The target is a HepT-like domain-containing protein from Microcystis.

Target sequence: MTNLSIQDRINQELNKIFQALQQLEIFLRELSHQSNVMYQNALINSIALNLHGVYTGIERIFEAIAKKIDQRFPTGDKWHRDLLEQMSVDIPRVRKAVITEETRLILDELRRFRQIED

Starting nanobody, numbered sequentially along the chain: EVQLQASGGGLVQAGGSLRLSCAASGRTVSTLNMAWFRQAPGKEREFVTAINWFFGVTSYTDSVKGRFTISRDNAKNTVYLEMNSLKPEDTAVYYCATRRDRSLNFQLNAGSYDYWGQGTQVTVSS

Predicted complex (target, then binder):
């Protein structure tokens, strides 16, 4: 059940992220042509759902890295935020930072947008 | 707490143009959904336009589409309303407003807005 290699797990999540990005592109294009506020709001809800899916997929990749490579996973109320921090730092003798500080800040904004509890 | 300062109103002849500004200051101003409302004498405040804080997407009431443009300068935390092809029926006090919540949907009801700027008078003569 959880016997997938880390590469296979990452590829599965990347495929889900790509599908959500394709949906986002479609909805953003449609939103750019829409002037009716009720239809605009419906498209915005769909965009928000797919952005949630993108962030969730990225977070699952980071969870796999933390568990399988770092062998250390943050716990407590703020584990979502702490996971992003962990991905942004070098871990000596294990791996270089997975994301830059700039990317961490962007992902932290996306995390807070979906109002996930920390 | 957020403070909003609207400016740029004035008297203009029909067909003319004006640019309104709304500067925001206070906590978390970079994530505010900003809207313009207007109120003509004897009427209730009505929605004019809004800009979404996350996507920068805009919405307009039907009577101003194609004539008004809302834009945002995040570096200055300022929202602008470019008003072109002005008509006498555009005469009103214009208010900028923002909501406390972070919902990305447009809200047309003035009661959904928590912070209001002082109004700026726009008068369009025929």

All structures and binding outcomes described here were computed, not measured.

## Trial 1: Position 106

F106E was predicted to make the nanobody bind the target far more loosely. In the starting design, our first baseline, this CDR3 phenylalanine lay against target V37, Q40 and I44, while its backbone hydrogen-bonded to target N41. The variant could not be placed reliably. Glutamate probably suited the site poorly, since burying a charge against valine and isoleucine is costly.

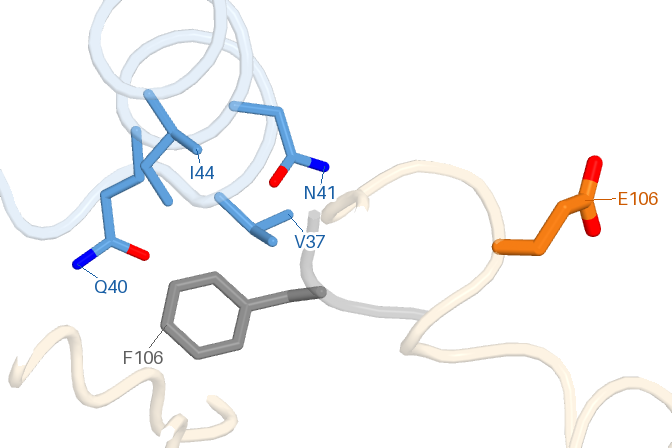
F106E overlaid on the earlier pose near target V37, Q40, N41 and I44, with the old side chain gray, the new one orange and target residues blue. These views use one predicted model apiece and draw its polar contacts as dashes; the discussion ignores those that don't recur across predictions.

## Trial 2: Positions 104 and 108

What L104I+L108V did to predicted binding was essentially nothing. Both substitutions were in CDR3. I104 kept the leucine's contact with target F113 and added I44, while V108 still reached target V37. Binder F54 also picked up target F113. These conservative exchanges preserved the hydrophobic packing, but the extra contacts brought no evident benefit, and the baseline stood.

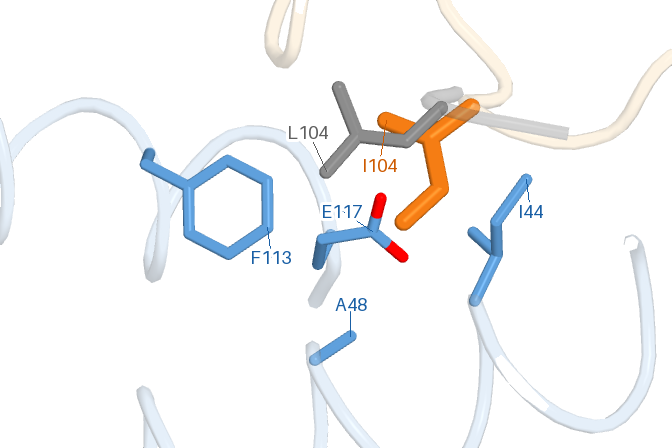
L104I beside target I44, A48, F113 and E117.

## Trial 3: Positions 54 and 106

According to the prediction, F54W+F106Y bound far worse than the baseline. F54, in CDR2, had rested on target L51, and F106 on the patch around target V37 and I44. No dependable pose emerged. Both replacements were aromatic, but each added bulk and a polar group, and this trial could not separate their effects.

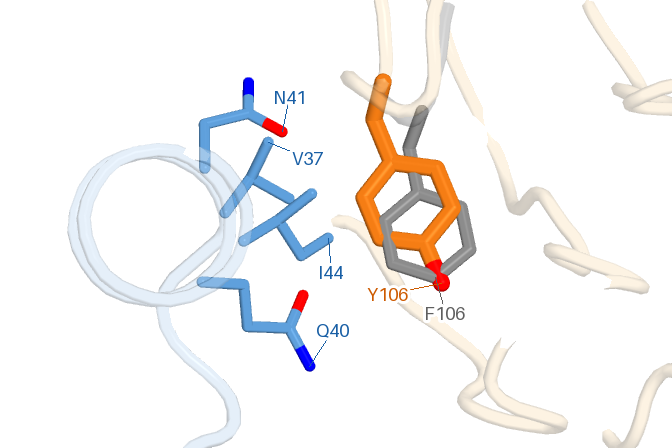
F106Y among target V37, Q40, N41 and I44.

## Trial 4: Positions 54 and 106

F54I+F106I gave a much worse binder in the model. The rings that had met target L51 and the V37, Q40 and I44 patch both became shorter, branched side chains, and the binding arrangement became uncertain. Hydrophobicity alone was apparently insufficient at one or both sites.

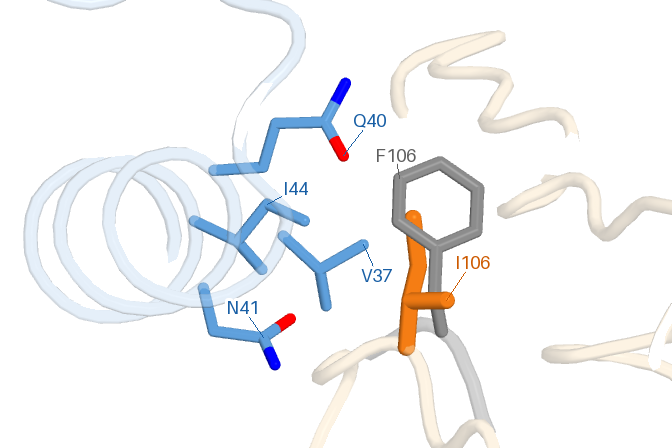
F106I with target V37, Q40, N41 and I44.

## Trial 5: Positions 101 and 108

Versus the baseline, D101K+L108V was predicted to bind about equally well. CDR3 residue 101 had no persistent target contact with either charge, which may explain why the reversal was tolerated. V108 again touched target V37. Elsewhere, binder W53 reached target I116, binder F54 traded target L51 for F113, and framework K65 gained a hydrogen bond to target S35. Neither substitution was kept.

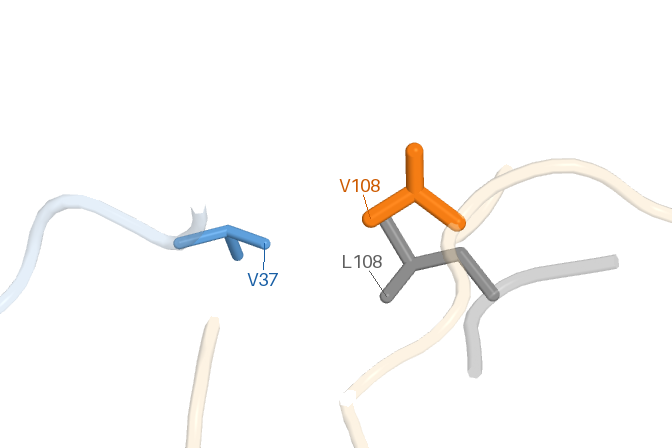
L108V next to target V37.

## Trial 6: Position 106

With F106L, the nanobody was expected to bind more loosely. There was no trustworthy pose in which to compare leucine with the ring's packing on target V37, Q40 and I44. The loss was smaller than with glutamate, suggesting that a hydrophobic side chain replaced part of what phenylalanine supplied.

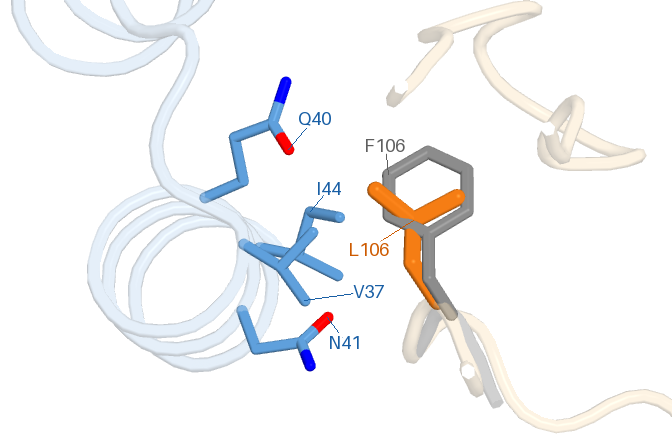
F106L facing target V37, Q40, N41 and I44.

## Trial 7: Position 106

The computed effect of F106S was to reduce binding sharply. Serine offered little to cover target V37, Q40 and I44, and the pose was again unresolved. It retained the backbone groups needed for the hydrogen bond to target N41, so the result pointed to the ring itself as an anchor. The starting design remained the baseline.

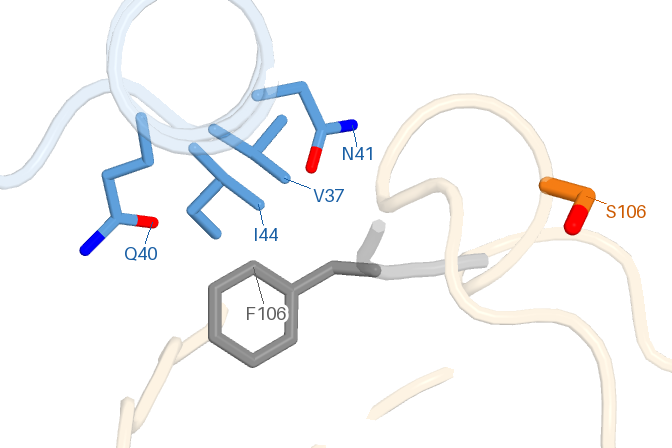
F106S superimposed on the earlier pose, with target V37, Q40, N41 and I44.

## Trial 8: Position 55

The prediction had F55L binding better than the baseline. This CDR2 phenylalanine had contacted target I47 and L51, whereas leucine kept only I47, so the contacts did not explain the gain. A smaller, more flexible hydrophobic side chain may have fitted the helical surface more comfortably. F55L was carried forward.

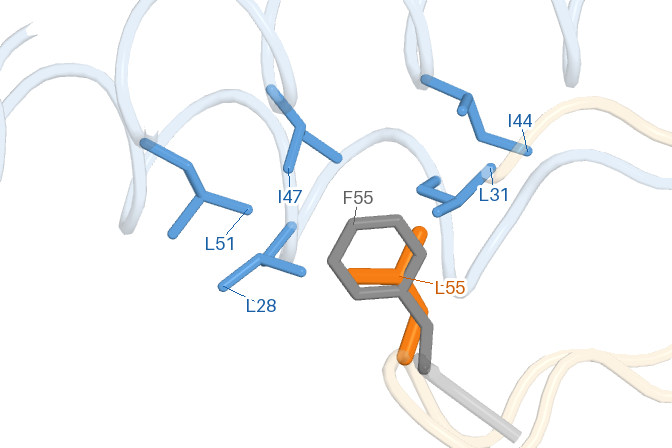
F55L amid target L28, L31, I44, I47 and L51.

## Trial 9: Positions 55 and 108

L55W+L108V made for a far weaker predicted binder. L55 had sat on target I47 and L108 on target V37, but the variant had no credible placement. Because L108V had appeared in two neutral pairs, I suspected that tryptophan was too bulky at 55, although it was not tested alone.

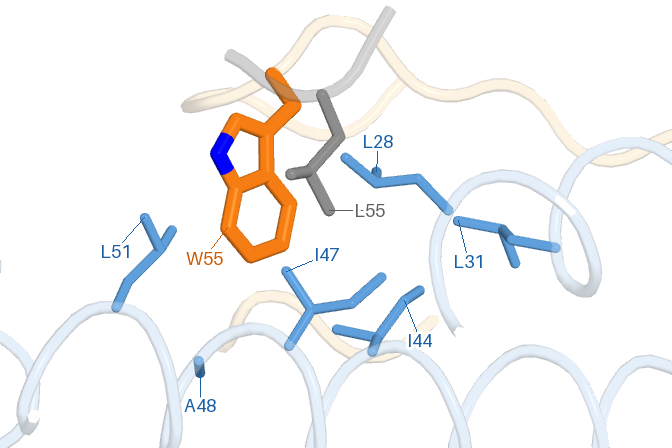
L55W with target L28, L31, I44, I47, A48 and L51.

## Trial 10: Position 54

Compared with the baseline, F54W had about the same modelled binding. Tryptophan retained the contact with target L51 and extended to F113, while binder R102 came near the like-charged target R112. The site evidently accommodated a larger ring without rewarding it, so F54 stayed. This cast suspicion on F106Y in trial 3, though that trial used an earlier baseline.

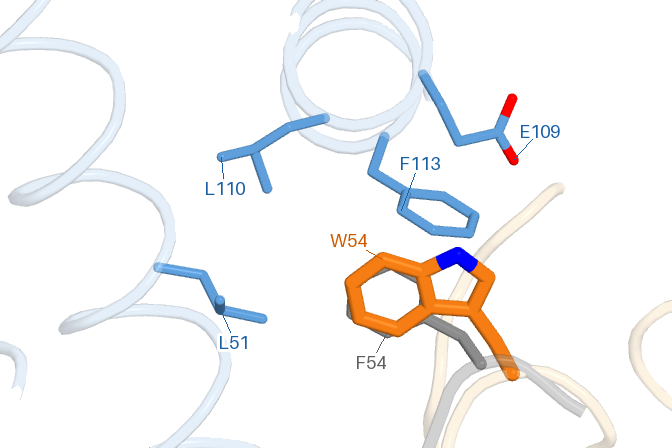
F54W near target L51, E109, L110 and F113.

## Trial 11: Positions 52 and 105

N52L+N105T was predicted to tighten binding. In CDR2, N52 had made no lasting target contact, and leucine only grazed target I44. In CDR3, threonine gave up the asparagine's hydrogen bond to target N45, kept its packing on N41 and added I44. Binder F54 gained target I44 and I47, and binder V57 also reached I44.

A more hydrophobic enclosure around target I44 plausibly outweighed the lost hydrogen bond, though neither substitution could be credited individually. The pair entered the baseline.

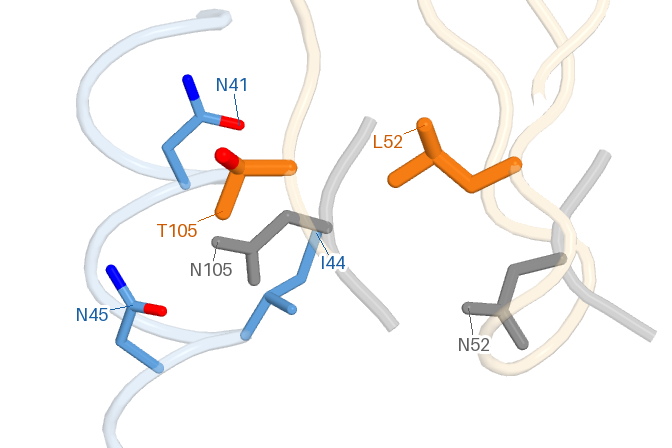
N105T and N52L around target N41, I44 and N45.

## Trial 12: Position 54

What F54D did in the model was weaken binding. By now F54 spanned target I44, I47, L51 and F113, and aspartate kept only F113. Binder W53 lost target F113, L55 shifted from target I47 to I44, and V57 lost I44, although binder S59 gained target V37. A short, charged side chain in this nonpolar patch seemed to unsettle the whole CDR2 loop.

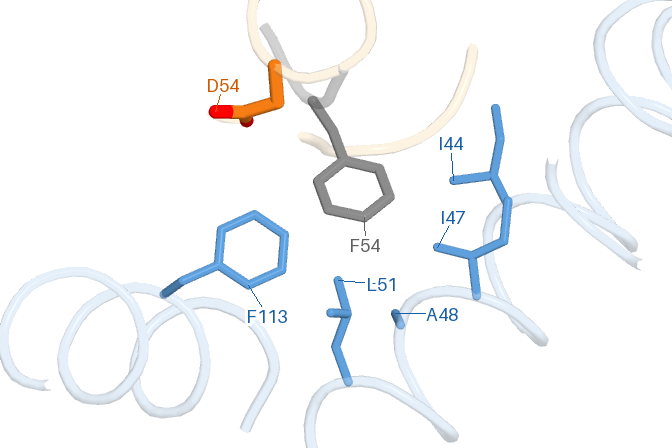
F54D against target I44, I47, A48, L51 and F113.

## Trial 13: Positions 58 and 105

By the calculation, T58V+T105P bound far worse than the baseline. T58, in CDR2, had hydrogen-bonded through its backbone to target Q40, and T105 had contacted target N41 and I44. No convincing pose was found. Valine could in principle keep a backbone bond, whereas proline might distort the loop just ahead of binder F106, but either substitution could have contributed.

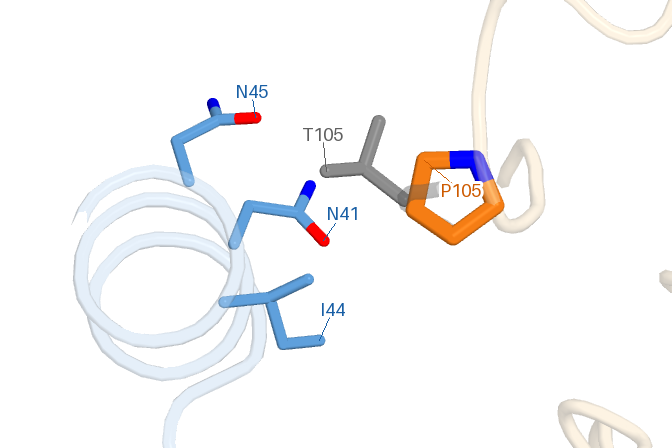
T105P laid onto the earlier pose beside target N41, I44 and N45.

## Trial 14: Positions 57 and 104

V57A+L104I yielded a better predicted binder. V57, in CDR2, had leaned on target L31 and I44, while alanine merely brushed I44. Residue 104 moved from target F113 and E117 onto I44. Binder L55 gained target L28, and K65 packed against target S35.

Trimming residue 57 may have let CDR2 settle while isoleucine added cover for target I44. L104I had been part of a neutral pair in trial 2, but the baseline had since changed, so the credit remained shared. Both substitutions were kept.

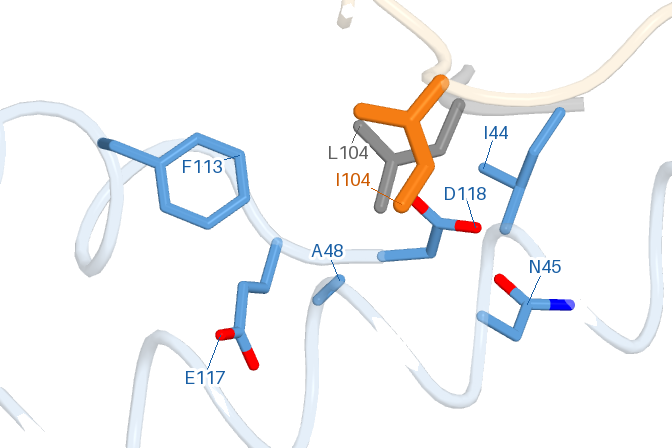
L104I with target I44, N45, A48, F113, E117 and D118.

## Trial 15: Position 54

Against the new baseline, F54L was expected to bind worse. Of the ring's partners, target I44, I47, L51 and F113, leucine retained only F113. Since aspartate had lost the same contacts, the common problem was probably the absence of a broad aromatic side chain.

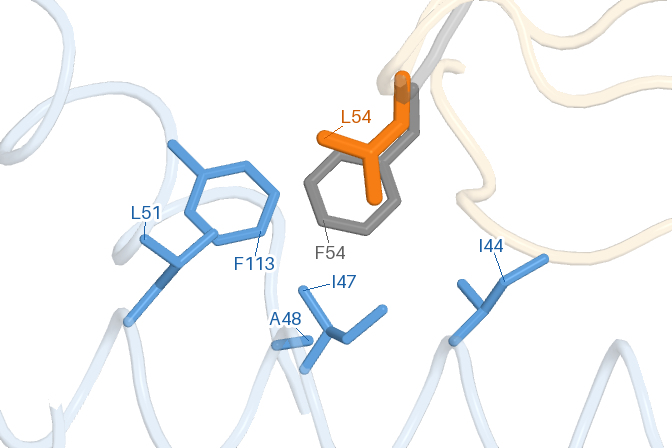
F54L beside target I44, I47, A48, L51 and F113.

## Trial 16: Positions 55 and 105

With L55P+T105S, predicted binding became far looser. Proline kept target L28 but lost I47, and serine lost target I44 and scarcely reached N41. Binder F54 also came away from target I44 and I47, while binder I104 picked up target F113. Proline's backbone constraint and the loss of threonine's methyl group could each have loosened the packing along this helix.

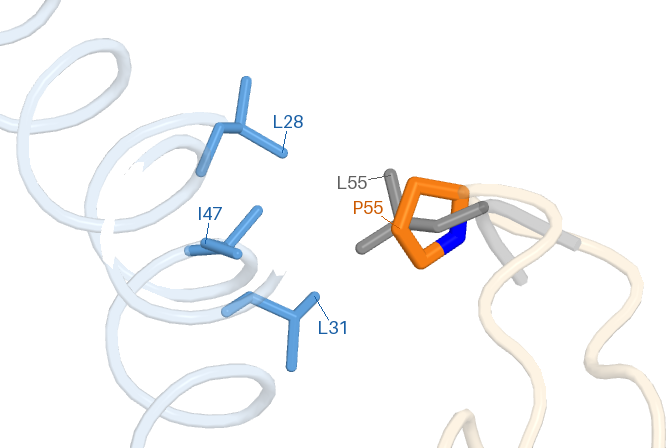
L55P near target L28, L31 and I47.

## Trial 17: Position 54

The modelled effect of F54I was to reduce binding. Where phenylalanine had bridged target I44, I47, L51 and F113, isoleucine made only glancing contact with I44. Like leucine, it apparently lacked the reach to span the patch, and the baseline was retained.

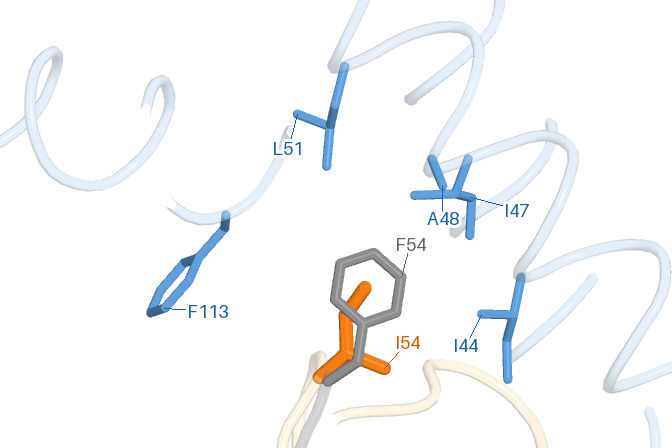
F54I among target I44, I47, A48, L51 and F113.

## What the target wants

The best design was the baseline from trial 14, carrying N52L+F55L+V57A+L104I+N105T. It was predicted to bind far better than the start, with a confidently modelled interface.

Final sequence: EVQLQASGGGLVQAGGSLRLSCAASGRTVSTLNMAWFRQAPGKEREFVTAILWFLGATSYTDSVKGRFTISRDNAKNTVYLEMNSLKPEDTAVYYCATRRDRSITFQLNAGSYDYWGQGTQVTVSS

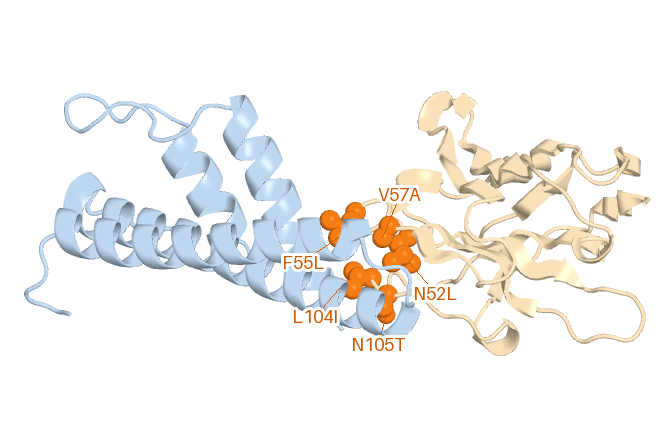
The final complex, with the target pale blue, the binder pale orange and side chains that differ from the start as orange spheres.

The predictions favored hydrophobic coverage of the target's helical face around I44, with two aromatic anchors. Binder F106 covered target V37, Q40, N41 and I44, and every variant that replaced it fared worse. Binder F54 bridged target I44, I47, L51 and F113. Tryptophan was tolerated there on an earlier baseline, but leucine, isoleucine and aspartate were not.

Around these anchors, the models preferred modest side chains. Leucine at binder position 55 met target L28 and I47, and the β-branched I104 and T105 converged on target I44. The latter two arrived with A57 and L52 respectively, so they were supported only as pairs. Binder W53, R102 and L108 completed the packing on target F113, I116 and V37, in that order. Hydrogen bonds ran from the binder's T58 backbone and S59 to target Q40, from K65 to the target S35 backbone, and from the F106 backbone to target N41, though their individual worth was not tested.

The predictions argued against charged or non-aromatic residues at either anchor. More tentatively, since these came only in pairs, they also disfavored tyrosine at 106, tryptophan at 55, serine at 105, and proline at 55 or 105.